User: The target is a stress-response A/B barrel domain-containing protein from Tremellomycetes: MNPVTHIVSFKFNAKASADDQAGLYRALLNLKDACKKDGKPYILSAKGGRQISKEPFHHDMQIGFILEFASSEDLDYYCDHDEAHQAFIKEWAVPERGICDGVVVLDFEEGWKGA

The starting binder is an antibody Fv: VH: EVQLLESGGGLVQPGGSLRLSCAASGFVIYPYGFSWVRQAPGKGLEWVSAIIGDGDETYYADSVKGRFTISRDNSKNTLYLQMNSLRDEDTAVYYCAKISVRRLRYRLADWGQGTLVTVSS VL: DIQMTQSPSSLSASVGDRVTITCQASQDIDDNLNWYQQRPGKAPKLLIFEADSLHTGVPSRFSGSGSGTDFTFTISSLQPEDIATYYCQQTYEFPWTFGQGTKLEIK

Structure prediction before any mutation:
């Protein structure tokens, strides 16, 4: 089983207040503590921050996060079954909430040799 | 817990229309893909349609293409299958299923209990 | 279209037996192969995905193997509740297709 890195970035729309942006940020980082599998935390680490690159290749993403999982099975549970993750999506990410214009997600395992 | 509940099945004449619904509870449907799969009486499983991706790309089996339309309404947390120009061979139990994906590998991880559509003269 | 062929179409086995079902794809599908169980009168249930990965909550007596065109599904020690029809499914390309099913009965 190989660890998996889960990268997610958000683009806020013009209607997203500073409080909306801070709320999403804190709620996503709190998933490290809130997400449980069989009553136990399973997210190895979570970190995030504002987009601060001067390079123009950010595609208007304004905030980014990195979560680490012990295995692809734990990532699948997070994506498909975790109640705290579902609550986060419902409260912050759904179109009806009206604050996000885009999301980018990248998942990878280390050890790929390029071919 | 993830639950899917199909409805809208019934008896309809050939050439008629029905709209099936798949109501989700225990999760929001927004980030996920969904598929319809059918099973004619006494027969195996047949894939019908899928809606996947951030642009809600839709795909259909050749047997239903042009007659069936898959769609979703995120505000109602509900998936639909609009079935037009129904034929006798469309008689089946219709299941909706939630798609799980990793590395572009797809699977039908959660299924509803199905709704029966009967097409007969 | 990718055709999925299961063998056997049906089988009977005793409780405690090792049961093997095979599935052959008409072309290389890498590991894009799932196995489902359908008990009589019930909706299908995912058992195995990506050819050999066990779905959450599925008992460890179920396993899968294979890649490319030839796939195997195994029940290591058959239990009474395993009476069902089993289906393989490819998701390598649309249209997604199922095998014709294997009906498993207990002697």
């Amino acid at each position: 089983m190989n660890p998996v890195t889960h990268i997610v970035s958000f683009k806020f729309n013009a209607k997203a207040s500073a409080d909306d942006q801070a709320g999403l940020y804190r709620a996503l980082l709190n998933l490290k503590d809130a997400c449980k599998k069989d009553g136990k935390p399973y997210i190895l680490s979570a970190k995030g921050g504002r987009q601060i690159s001067k390079e123009p290749f950010h595609h208007d993403m304004q905030i980014g996060f990195i979560l680490e999982f012990a295995s692809s099975e734990d990532l699948d549970y997070y994506c498909d079954h975790d109640e705290a993750h579902q609550a986060f999506i419902k409260e912050w990410a759904v179109p009806e909430r009206g604050i996000c214009d885009g999301v980018v997600v990248l998942d990878f395992e280390e050890g790929w040799k390029g071919a | 817990e993830v639950q899917l509940l199909e409805s809208g099945g019934g008896l309809v004449q050939p050439g008629g229309s029905l709209r099936l619904s798949c109501a989700a509870s225990g999760f929001v449907i927004y980030p996920y893909g969904f598929s319809w799969v059918r099973q004619a009486p006494g027969k195996g499983l047949e894939w019908v349609s899928a809606i996947i991706g951030d642009g809600d790309e839709t795909y259909y089996a050749d047997s239903v293409k042009g007659r069936f339309t898959i769609s979703r309404d995120n505000s109602k947390n509900t998936l639909y299958l609009q079935m037009n120009s129904l034929r006798d061979e469309d008689t089946a139990v219709y299941y909706c299923a939630k798609i799980s994906v990793r590395r572009l590998r797809y699977r039908l991880a959660d299924w509803g209990q199905g709704t029966l559509v009967t097409v007969s003269s | 279209d990718i055709q999925m062929t299961q063998s056997p179409s049906s089988l009977s086995a005793s409780v405690g037996d090792r049961v093997t079902i095979t599935c052959q794809a008409s072309q290389d599908i890498d590991d894009n192969l799932n196995w489902y169980q359908q008990r009589p009168g019930k909706a299908p249930k995912l058992l195995i995905f990506e050819a050999d990965s066990l779905h959450t909550g599925v008992p460890s007596r179920f396993s899968g193997s294979g890649s490319g065109t030839d796939f195997t599904f195994t029940i290591s020690s058959l239990q009474p509740e395993d009476i069902a029809t089993y289906y393989c499914q490819q998701t390598y390309e649309f249209p997604w297709t199922f095998g014709q099913g294997t009906k498993l009965e207990i002697k």

Where does it sit?

Reply: On a mostly helical surface. CDR-H1 meets Q86 and a hydrophobic patch around I89, V94 and P95, while CDR-H3 faces acidic D76 and D80. Binder residues carry VH or VL, target residues have no prefix, and numbering runs sequentially along each chain. All structures and outcomes here are model predictions, so experiments might disagree.

User: The first trial makes VH Y30F, VH K98T and VH R102N. The tyrosine rests on V94 and P95, the lysine pairs with D80, and the arginine holds S72 and D76. In which direction does this push binding?

Reply: Sharply downward, by prediction. No reliable pose emerges, though removing two positive charges opposite acidic residues is a plausible cause. The start remains the reference, our best design so far.

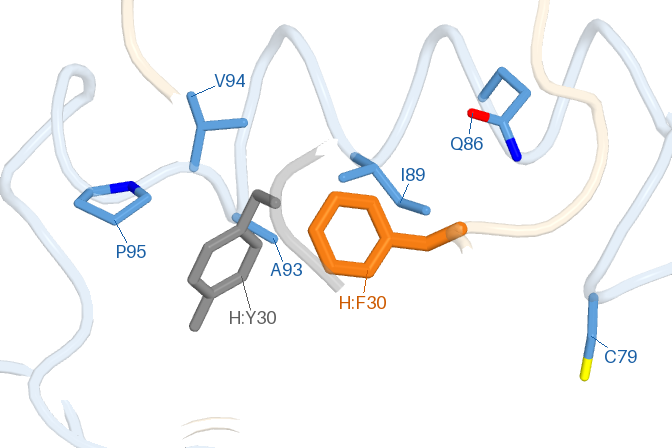
VH Y30F laid onto the earlier pose near V94 and P95, with the old side chain gray, the new one orange and target residues blue. The close-ups each come from a single predicted structure, whose polar contacts are dashed; some don't hold up in repeat predictions, and the text doesn't count them.

User: VH P31L, VH R102F and VL H55Y replace a proline against I89, that same arginine, and a CDR-L2 histidine grazing H81. True or false: this costs binding.

Reply: True, a large loss is predicted. The binder's placement is uncertain, but phenylalanine cannot supply arginine's salt bridge to D76.

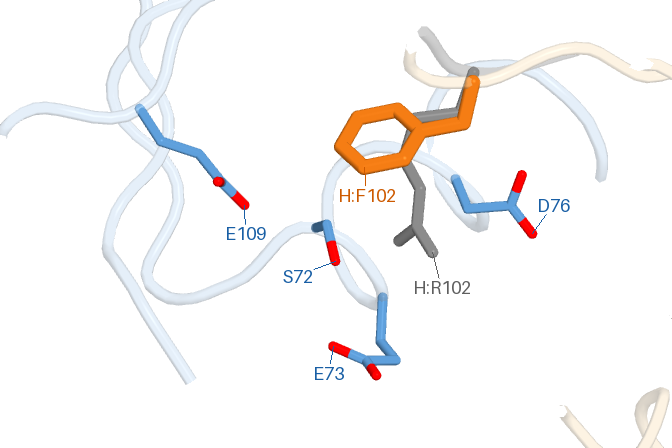
VH R102F with target S72, E73, D76 and E109.

User: VH Y32 hydrogen-bonds to Q86 and the C79 backbone, VL H55 grazes H81, and VL T56 has no steady contact. Rate VH Y32F, VL H55Y and VL T56L together as positive, negative or null for affinity.

Reply: Positive, in the predictions, and this becomes the reference. VH F32 lies against C79 and D80, VL Y55 brushes H81, and VL L56 brushes Y77 and H81. Nonpolar contact may outweigh losing the tyrosine's hydrogen bonds and VH K98's salt bridge, though no single edit can be credited.

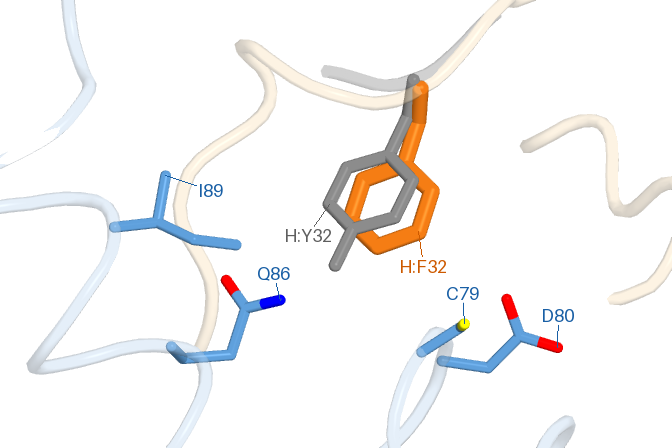
VH Y32F with target C79, D80, Q86 and I89.

User: I'm considering ordering VH Y30V, VH F32N and VH R102N. They replace the rings on V94/P95 and C79/D80, and the arginine on S72/D76. Better or worse than the reference?

Reply: Far worse; predicted binding drops. There is no dependable pose, but losing two aromatic surfaces and a salt bridge probably weakens both halves of the interface.

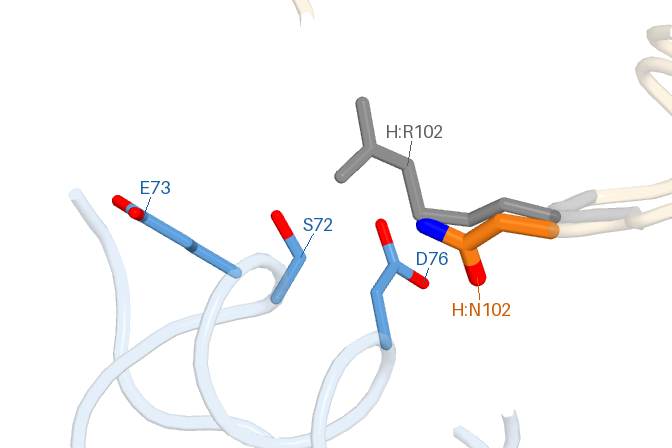
VH R102N overlaid on the earlier pose, near target S72, E73 and D76.

User: Give me a call on VH K98R, VH S100F and VL S53Y: keep, cut or indifferent? Both VH residues hydrogen-bond to D80, while the VL serine lacks a steady partner.

Reply: Indifferent; modelled binding is about flat, so the reference stays. VH F100 covers D80 and H81, VH R98 skims D80, and VL Y53 skims E73. VH R107 switches its salt bridge from D76 to D80, and VH F32 leaves C79. New packing may simply offset the lost contacts.

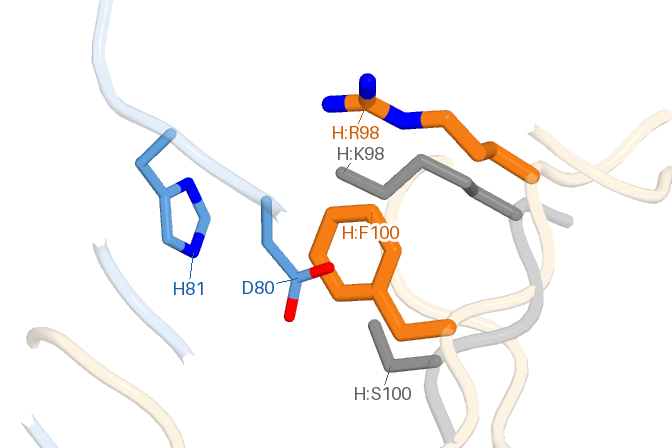
VH S100F and VH K98R with target D80 and H81.

User: VH F32N, VL Y55P and VL L56M replace the ring on C79/D80 and two residues lightly touching the Y77/H81 area. Which way does binding move?

Reply: Downward, as computed. VH N32 and VL P55 make no steady contact, and VL M56 only grazes Y77. Two hydrogen bonds to D80 disappear, although VH K98 regains its salt bridge. The smaller side chains probably leave too much surface uncovered.

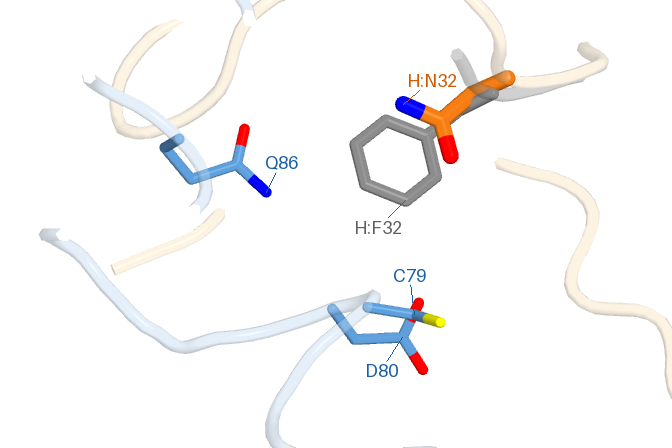
VH F32N with target C79, D80 and Q86.

User: VH P31 rests on I89, VH K98 hydrogen-bonds to the D80 backbone, and VL Y55 brushes H81. True or false: VH P31W, VH K98R and VL Y55S cost binding.

Reply: False; predicted binding is about the same, and the reference stands. VH W31 reaches I89, A93 and V103, VH R98 keeps the backbone bond and leans on D80, and VL S55 loses H81. Gains and losses may cancel.

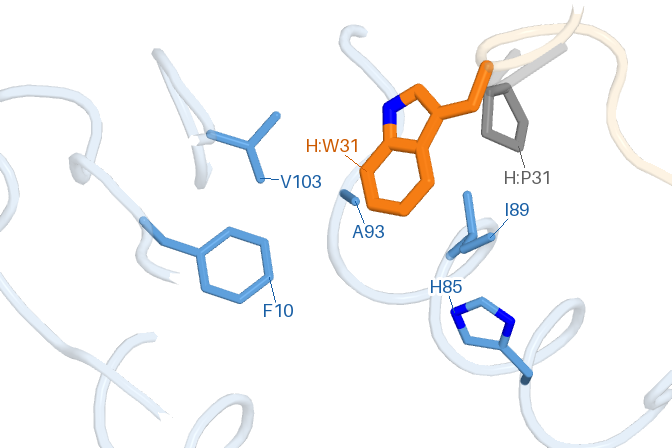
VH P31W with target I89, A93 and V103.

User: How do you rate VH V28L, VH Y30N and VH R102Y? The valine touches I89 and K90, with its backbone bonded to Q86. The tyrosine covers V94/P95, and the arginine holds S72/D76.

Reply: Strongly negative for expected affinity. No convincing pose forms. Asparagine seems a poor match for the hydrophobic patch, and tyrosine offers D76 no positive charge.

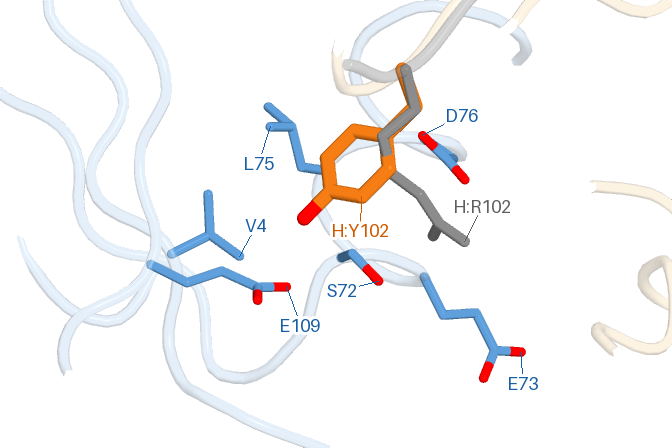
VH R102Y placed on the earlier pose, near target S72, L75 and D76.

User: What about ordering VH F27I, VH P31M and VH F32Y? The current residues lie against Q86, I89 and C79/D80, respectively.

Reply: That variant is predicted to bind worse. VH I27 and VH M31 keep the same partners, VH Y32 recovers its hydrogen bonds, and VH K98 trades its backbone bond for a D80 salt bridge. These contacts don't explain the drop.

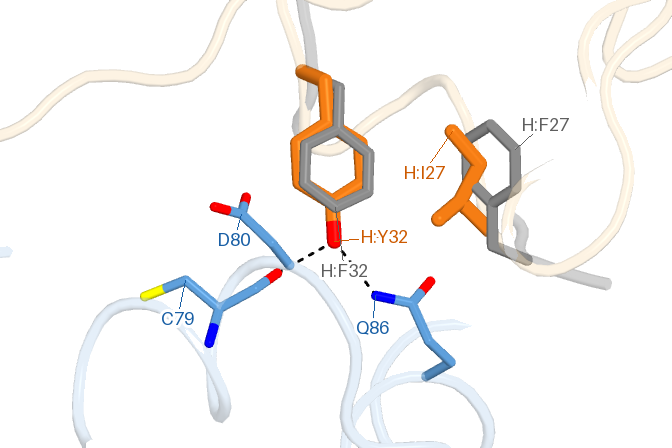
VH F32Y and VH F27I with target C79, D80 and Q86.

User: VH V28D, VH K98N and VH R107W replace the valine on I89/K90, the lysine on D80 and an arginine paired with D76. Keep, cut or indifferent?

Reply: Cut; computed binding worsens greatly, with no trustworthy pose. Adding an acid while removing two basic residues probably suits this acidic site badly.

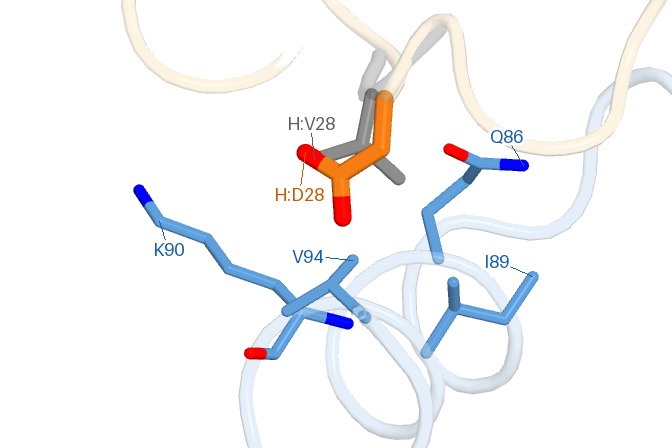
VH V28D superimposed on the earlier pose, near target Q86, I89 and K90.

User: VH Y30W, VH F32K and VH S100T change the rings on V94/P95 and C79/D80, plus the serine bonded to D80. Where does binding go?

Reply: Downward, the predictions say. VH W30 adds I89 and A93, and VH N74 meets E96, but VH K32 only skims the target and VH T100 loses D80. Losses around D80 may outweigh the broader hydrophobic contact.

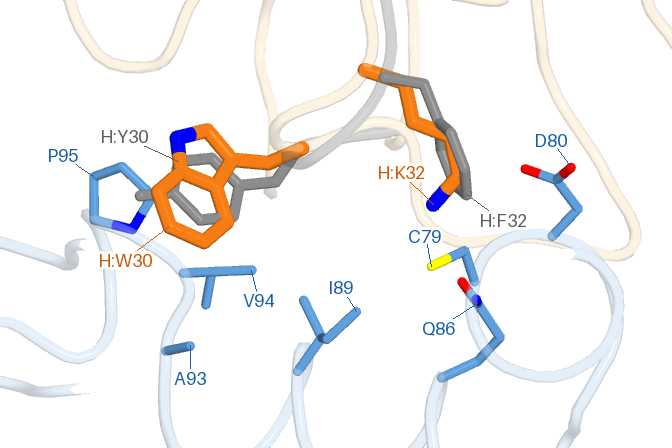
VH Y30W and VH F32K with target C79, D80, I89, A93, V94 and P95.

User: True or false: VH V28I, VH F32H and VH R107K cost binding. The old side chains contact I89/K90, C79/D80 and D76, respectively.

Reply: True, modelled binding falls. VH I28 adds packing against Q86, but VH H32 makes only glancing contact and VH K107 loses D76, suggesting that charge alone cannot replace arginine's reach. Hydrogen bonds to S72 and D80 also vanish, and VH D73 approaches the like-charged E96.

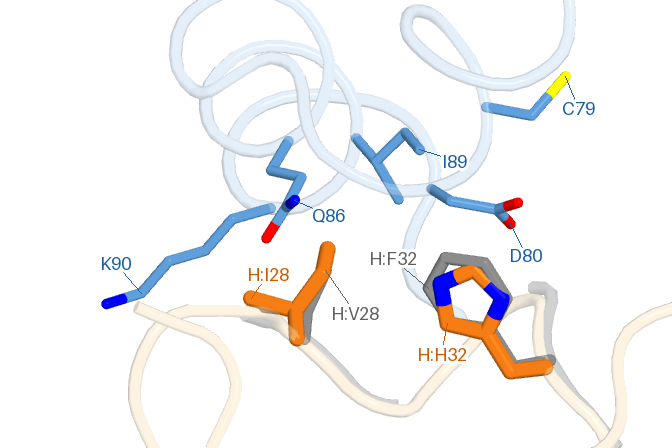
VH V28I and VH F32H with target C79, D80, Q86, I89 and K90.

User: Rate VH Y30W, VH K98R and VH S100F. The tyrosine sits on V94/P95, and the other two hydrogen-bond to D80.

Reply: Strongly positive for predicted affinity, making this the new reference. VH W30 spans I89, A93, V94, P95 and V103, VH F100 covers D80 and H81, and VH R98 grazes D80. The two CDR-H3 edits are neutral alongside VL S53Y, and the tryptophan also appears in a losing trial. Its broad ring may therefore pay off when packing around D80 is secure.

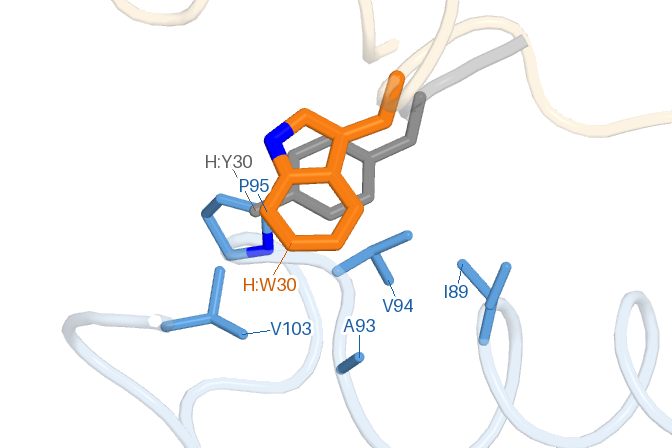
VH Y30W with target I89, A93, V94, P95 and V103.

User: In this reference, VH P31 grazes I89, VH F32 rests on D80, and VL L56 lies against Y77 and H81. Should I order VH P31L, VH F32H and VL L56H?

Reply: That variant is expected to bind far worse. VH L31 settles on I89, but VH H32 only brushes the target, and VL H56 keeps H81 while losing Y77. Histidine may be too polar at one or both positions.

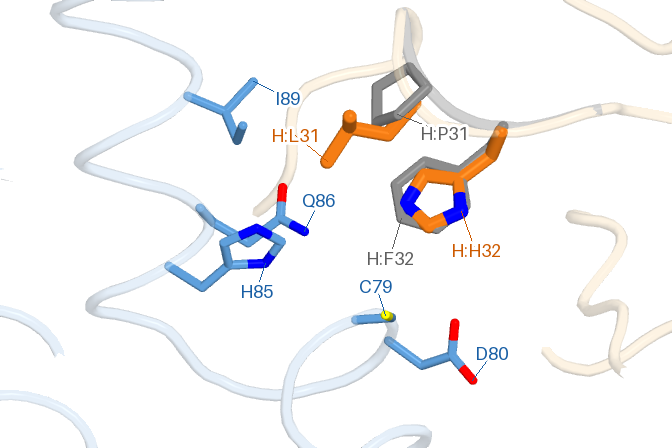
VH F32H and VH P31L with target C79, D80, Q86 and I89.

User: Your call on VH P31I, VH R107Y and VL Y55H? The proline grazes I89, the arginine pairs with D76, and the tyrosine now rests on H81.

Reply: Cut; predicted binding falls steeply. The pose is unresolved, so losing the D76 salt bridge is only a plausible explanation.

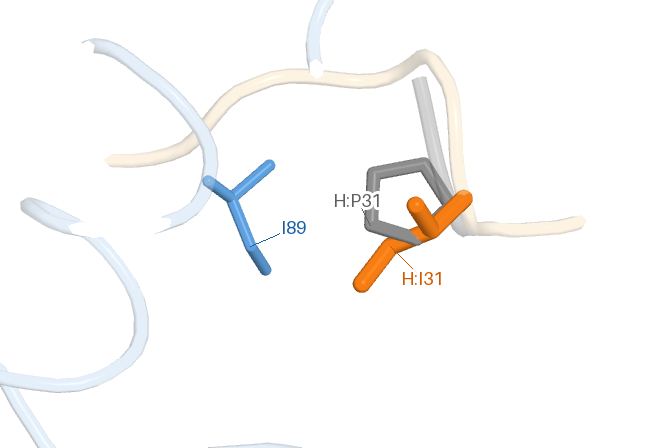
VH P31I with target I89.

User: Which design is best overall?

Reply: The one carrying VH Y30W, VH Y32F, VH K98R, VH S100F, VL H55Y and VL T56L: VH: EVQLLESGGGLVQPGGSLRLSCAASGFVIWPFGFSWVRQAPGKGLEWVSAIIGDGDETYYADSVKGRFTISRDNSKNTLYLQMNSLRDEDTAVYYCARIFVRRLRYRLADWGQGTLVTVSS VL: DIQMTQSPSSLSASVGDRVTITCQASQDIDDNLNWYQQRPGKAPKLLIFEADSLYLGVPSRFSGSGSGTDFTFTISSLQPEDIATYYCQQTYEFPWTFGQGTKLEIK

It is predicted to bind far better than the start, with moderate confidence in its interface.

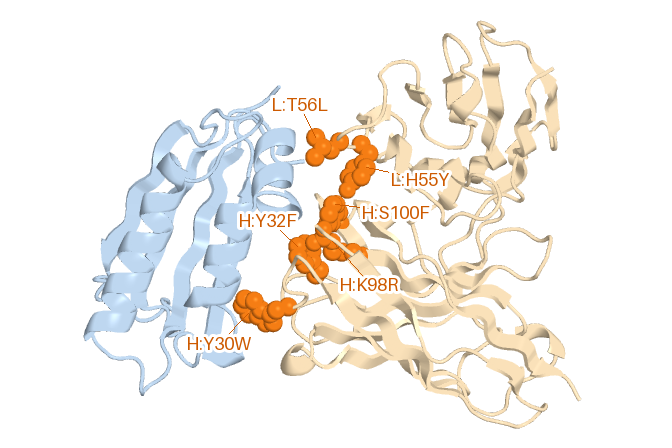
The final complex, with the target pale blue, the binder pale orange and side chains that differ from the start as orange spheres.

User: What does this target want from a binder?

Reply: The predictions favor broad nonpolar packing beside well-placed arginines. VH W30 supplies a large aromatic for the patch from I89 to V103, with VH V28 against K90. Phenylalanines at VH 32 and VH 100 cover the D80 area, while aromatic VL Y55 and aliphatic VL L56 cover Y77 and H81 between them. VH R102 and VH R107 both form salt bridges with D76, and in the final model VH R102 also pairs with D107, and VH R103 with E109.

The predictions argue against replacing VH R102 or VH R107, or putting a more polar residue at VH 32, since every trial doing so fares worse. Hydrogen bonds and salt bridges to D80 look more expendable. Because the edits come in groups, each of these preferences remains an inference.